A binder at this site has to cover exposed aromatic and aliphatic side chains while accommodating the polar groups among them, including loop backbone that loses its hydrogen bonds to water when buried. The target is an ABC transporter domain-containing protein from Euteleostomi, possibly only one domain of it.

Target sequence: MGELTPVNGIRHAHRNLKIGYFSQHHVDQLDLNVCSIELLLNKFPGRNEEEYRHQLGGYGITGELATRPVASLSGGQKSRVAFAQMTMPW

Starting design, a 91-residue minibinder: SPLMRRVIRFLRRQLRRHGRRRSFRQIRRALERIAEQADDPLMEAAFYLYVLARAERSPSVRRVYQLGSLLAGNLAVGAPESRIRAIEGAQ

This is the structural model for those sequences.
Amino acid sequence: MGELTPVNGIRHAHRNLKIGYFSQHHVDQLDLNVCSIELLLNKFPGRNEEEYRHQLGGYGITGELATRPVASLSGGQKSRVAFAQMTMPW
Amino acid sequence: SPLMRRVIRFLRRQLRRHGRRRSFRQIRRALERIAEQADDPLMEAAFYLYVLARAERSPSVRRVYQLGSLLAGNLAVGAPESRIRAIEGAQ
């Protein structure tokens, strides 16, 4: 079995683009048993809750959506949580 | 899609400035396919450009892909125009 490396992933993306591949890959890495705030806190500790809520809110994950288990979010909401997480340091 | 064209225009300008016209042509074709086929084309583009950023060795070109990714993701969610312009001008 081959592993997808960053270089191989780019070649795959250019040559044999598979719709949904990139978002699904990042969604698959999420811990579904915690809420979105906990996801960010666990990965980027040391910030207050409002900072995590601000990041999530920018991608439409607001109010109770930010505190329910990630498993209960729609596929589109999961993608937005994944994007919020991966762009937090930027 | 006018929003995807905005992402493509940003990338064209910045990649040409960095001598990456061949990369831009390949990326444009990928983004056009995403625009035609993906359920959420701008969010899919955002993840695609994130992957390109991770693999890019040049810090300045990596930054272009990071900004393109942020641009696509923020357009996907309807972020305010002021935030969109801030991303476009961060170069």

All structures and binding outcomes here are computed, with no experiment behind them. Each candidate adds mutations to the running best binder, initially the starting design.

In the presence of V51D + V77I, predicted binding appears unaffected. The pose shifts, and binder position 51 trades packing against target F22 for contact with I10 and a hydrogen bond to H26, perhaps an even exchange. Binder I77 keeps valine's partners, target Y59 and R80. Neither mutation is kept.

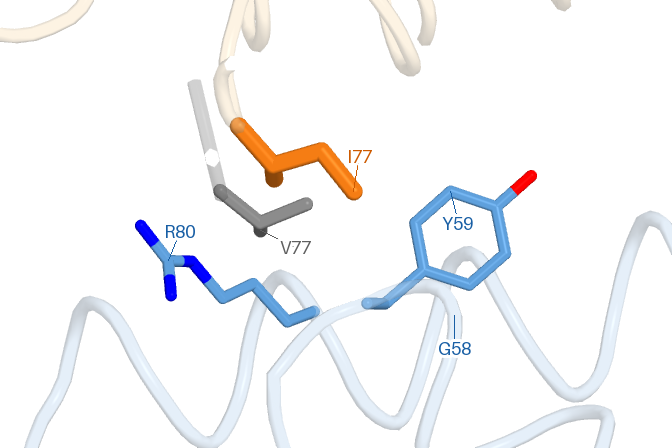
V77I beside target G58, Y59 and R80, with the old side chain gray, the new one orange and target residues blue. These views use one predicted model apiece and draw its polar contacts as dashes; a bond that most other predictions lack is treated as absent in the text.

If V51Y + A55R + V77I is introduced, binding is expected to weaken sharply. Binder positions 51 and 77 keep their partners, but R55 loses alanine's contact with target P6 and I10. A long, charged side chain may suit that nonpolar patch poorly, though tyrosine's bulk could also contribute.

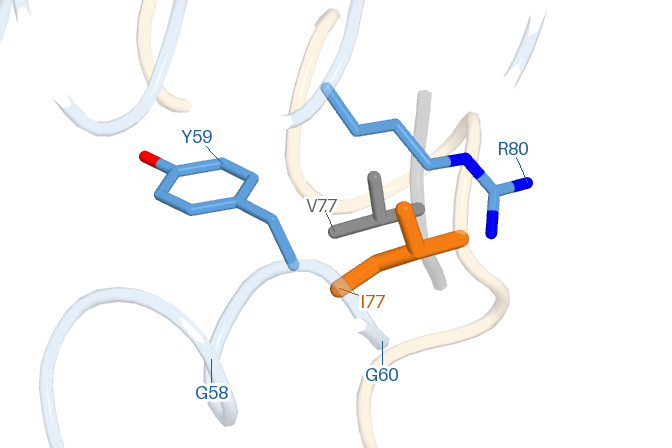
V77I with target G58, Y59, G60 and R80.

Owing to A30L + V77T, the modelled complex weakens. Binder L30 reaches target H14 and F22, and binder T77 adds a hydrogen bond to the backbone of target G58. These additions may be outweighed by losses elsewhere: binder Q37, Y48 and V51 leave target I19, A13 and F22, respectively.

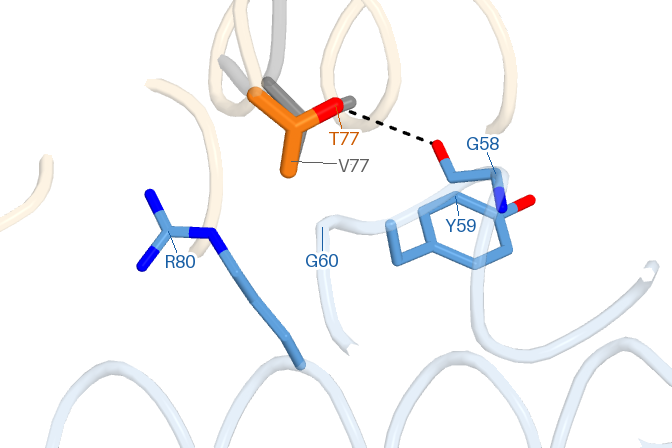
V77T near target G58, Y59, G60 and R80.

Predicted affinity after F47N + A55Y stands below that of the running best. Binder N47 hydrogen-bonds to target S23 and H26 but gives up the ring's reach to S79, A82 and F83, suggesting that polar bonds replace this packing poorly. Binder position 55 also moves from target P6 and I10 to G9.

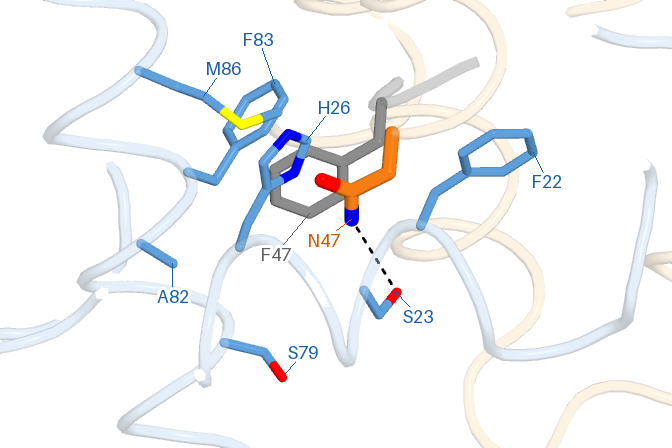
F47N among target F22, S23, H26, S79, A82, F83 and M86.

The computed binding outcome for Q37H + M43F, compared with the running best, is a loss. Binder H37 still meets target I19, while binder F43 keeps target F83 and adds R80. The contacts do not explain the decline.

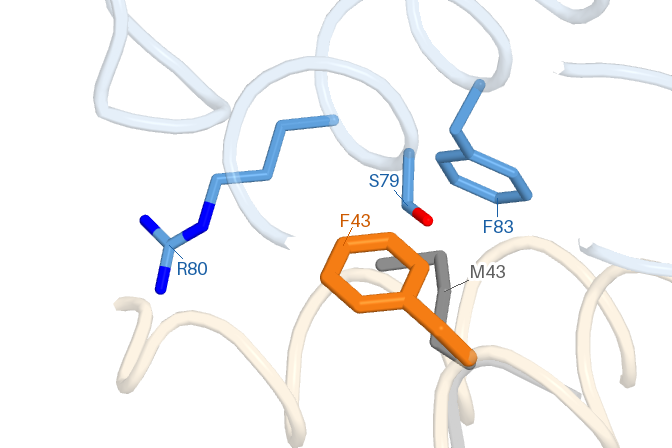
M43F beside target S79, R80 and F83.

For the candidate L52A + Q66R, the predicted call is little change in binding. Binder A52 loses leucine's contact with target I10, and binder Y48 loses its hydrogen bond to target H14, so neither interaction seems essential. Binder R66 lies against target W90, as glutamine does. The starting design remains the running best.

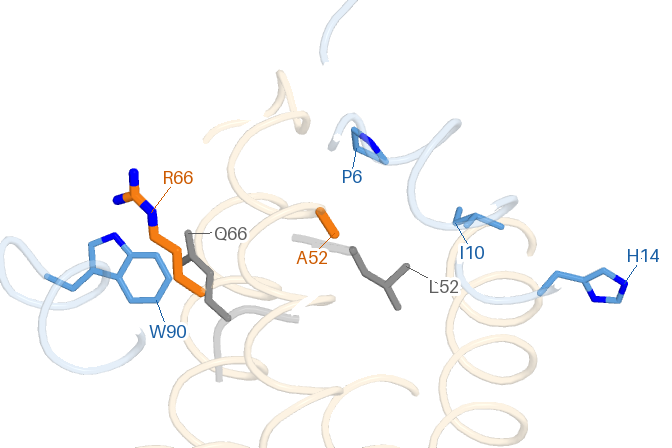
L52A + Q66R with target P6, I10, H14 and W90.

In the presence of A38H + E44L + V51M, predicted binding appears greatly diminished. Binder E44 hydrogen-bonds to the target backbone from G20 to S23 and to the S23 side chain. Leucine cannot, and rests against target I19 in a shifted pose, a plausible source of the loss. Binder H38 stays peripheral, and binder M51 retains target F22.

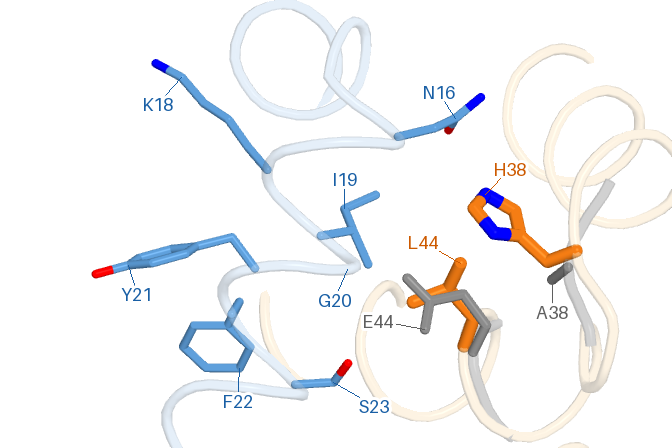
E44L + A38H along target N16 and K18 through S23.

If D39E + A46G is introduced, binding is expected to improve. Binder loop position 39 has no stable target contact before or after, and binder G46 only grazes target F83 and M86, where alanine sits against F83. Removing the methyl might ease the fit, but the contacts offer no clear explanation. This candidate becomes the running best.

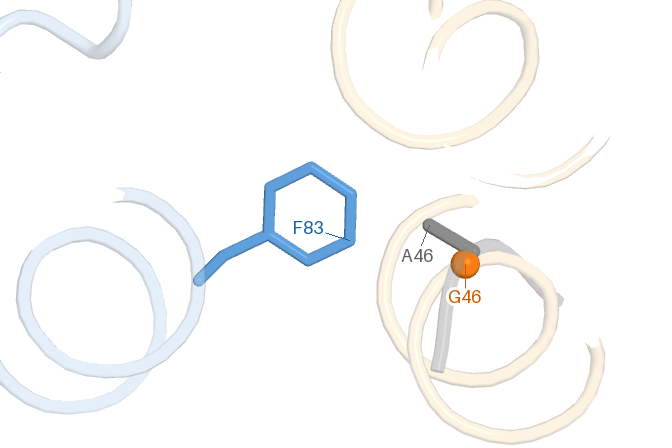
A46G next to target F83.

Owing to V51Y + E56F, the complex is predicted to weaken. Binder Y51 keeps target F22 and adds A13, while binder position 56 switches from target P6 to I10. Both candidates with Y51 fare poorly, hinting that its ring is too bulky, although neither isolates it.

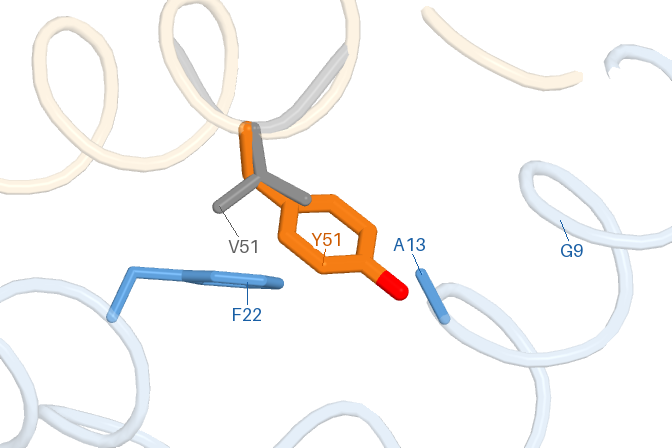
V51Y with target G9, A13 and F22.

Computed affinity after R20K + S69I stands below that of the running best. Binder I69 adds target F83 to its contact with W90, but binder N74 loses its hydrogen bond to target Y59, and binder V77 leaves target R80. The branched side chain may displace the binder's fourth helix. Binder position 20 has little contact either way.

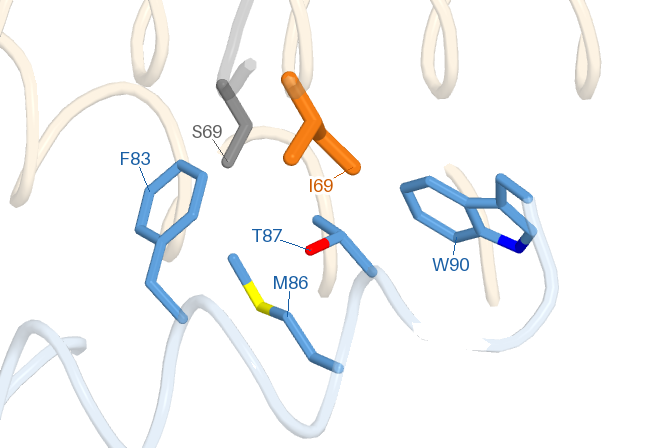
S69I among target F83, M86, T87 and W90.

The predicted binding outcome for S23W + Y48H + Q66W, against the running best, is a large loss. Binder Y48 lies against target H14 and F22 and hydrogen-bonds to H14, whereas histidine only brushes H14 and L17. Binder W23 reaches target V7 and binder W66 adds target T87, apparently without compensating. Binder Y50 also loses target W90.

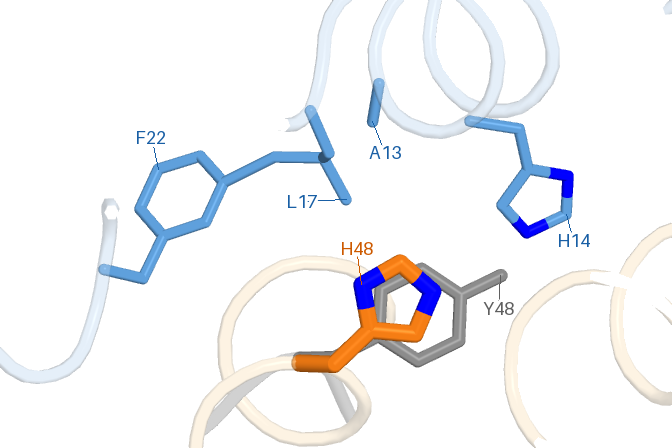
Y48H near target A13, H14, L17 and F22.

For Q26R + V51D + A76S, the predicted call is enhanced binding. Binder D51 exchanges packing against target F22 for a hydrogen bond to H26, and binder I34 picks up target F22 as the pose shifts. Binder R26 loses glutamine's contacts with target I10 and H14, and binder S76 makes no lasting contact. The new bond may help, but V51D + V77I forms it without a gain, so D51 alone cannot take the credit. All three mutations carry forward.

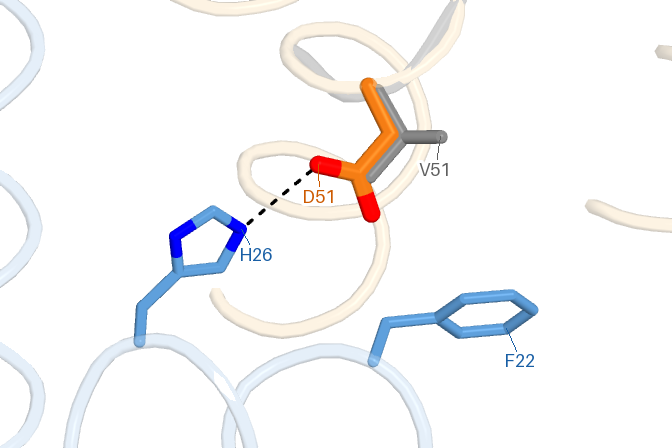
V51D with target F22 and H26, the old binder overlaid on the new pose.

In the presence of E44T + Y50I, modelled binding appears unaffected. Binder T44 gives up glutamate's hydrogen bonds and sits against target I19 and F22. Binder I50 keeps target M86 and W90 while swapping H26 for F83. New packing, including binder I34 and Q37 against target I19, may offset the lost bonds. The candidate is not kept.

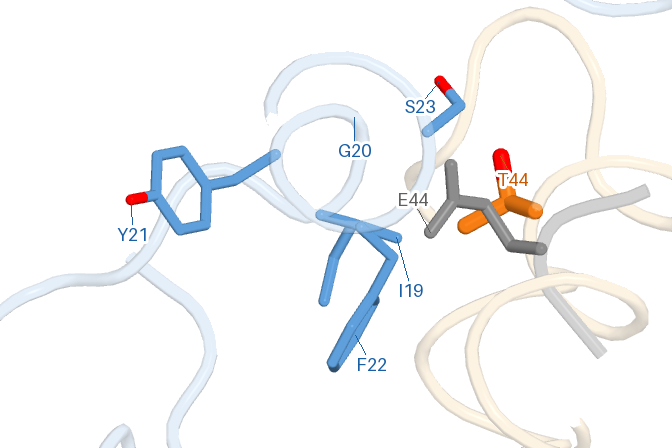
E44T along target I19 through S23.

If E44T + F47N is introduced, binding is expected to weaken greatly. Binder T44 again lacks the loop hydrogen bonds, and in a shifted pose binder N47 only skims the pocket that phenylalanine fills. Since E44T is tolerated alongside Y50I, losing the ring is the likelier cause, perhaps aggravated by the missing bonds.

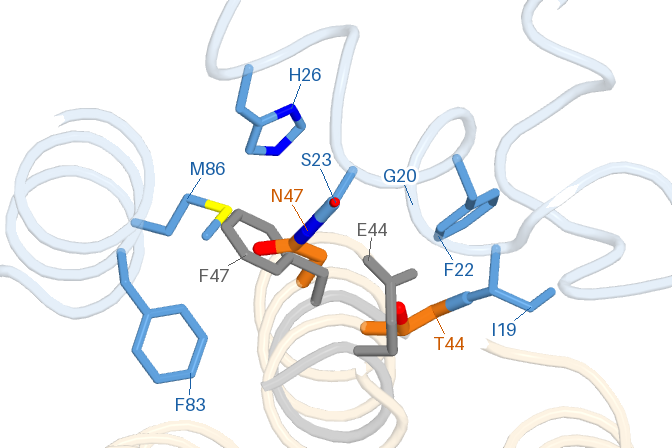
F47N + E44T with target I19, G20, F22, S23, H26, F83 and M86.

Owing to E44F + L70K + V77I, the predicted complex weakens severely. No reliable pose emerges, so the new contacts are unknown. Plausible causes are the removal of binder E44's hydrogen bonds and the arrival of a charge where binder L70 meets target T87 and W90.

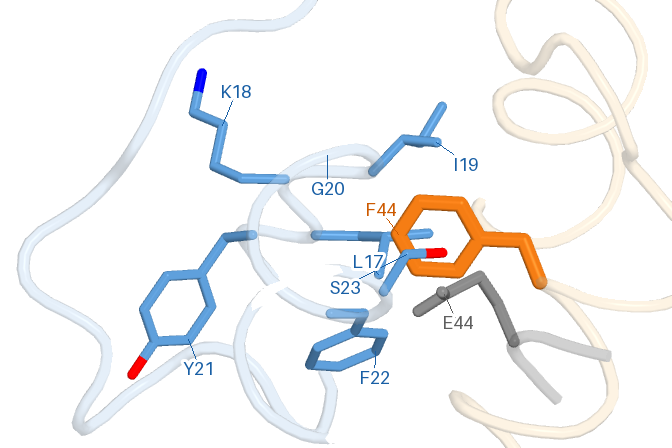
E44F with target L17 through S23.

Predicted affinity after I34G + A53V stands level with that of the running best. Binder G34 loses isoleucine's packing against target L17 and F22, while binder V53 turns a glancing contact with target W90 into a firm one. The effects may cancel, and neither mutation is kept.

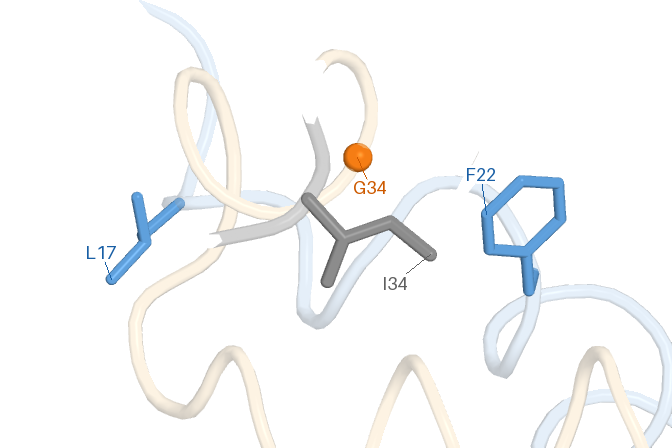
I34G beside target L17 and F22.

The best design overall carries Q26R + D39E + A46G + V51D + A76S and is predicted to bind far better than the starting design.

Final sequence: SPLMRRVIRFLRRQLRRHGRRRSFRRIRRALERIAEQAEDPLMEAGFYLYDLARAERSPSVRRVYQLGSLLAGNLSVGAPESRIRAIEGAQ

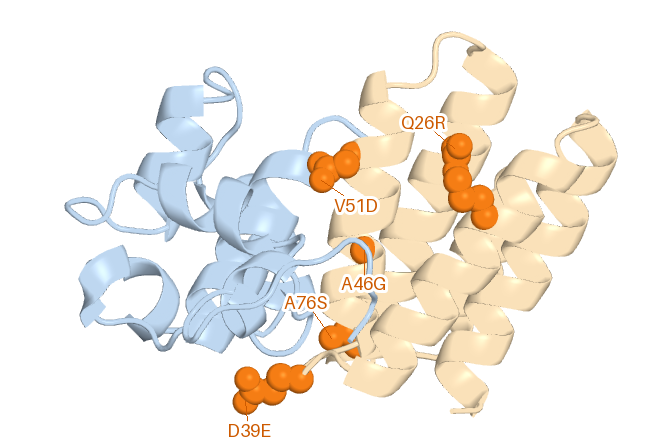
The whole final complex, with the target pale blue, the binder pale orange and side chains that differ from the start as orange spheres.

The predictions favor a binder with an aromatic ring at position 47, filling the pocket lined by target F22, H26, F83 and M86. Glutamate at binder position 44 suits the target's G20 to S23 backbone, though threonine is tolerated alongside Y50I. Around this center, binder Y48 covers target F22, binder M43 meets target F83, and binder Y50 and L70 offer nonpolar surface to target W90. Binder N74 and V77 engage target Y59 through a hydrogen bond and packing, respectively. Aspartate at binder position 51, facing target H26, and glycine at binder position 46 are favored together with their companion mutations.

The changes to avoid in the binder, each seen only in combination, are asparagine at 47, large hydrophobes at 44, histidine at 48, tyrosine at 51, bulk at 55 or 69, and lysine at 70. Added contacts alone do not reliably improve predicted binding, and the designs that gain keep F47's packing and E44's grip on the target backbone.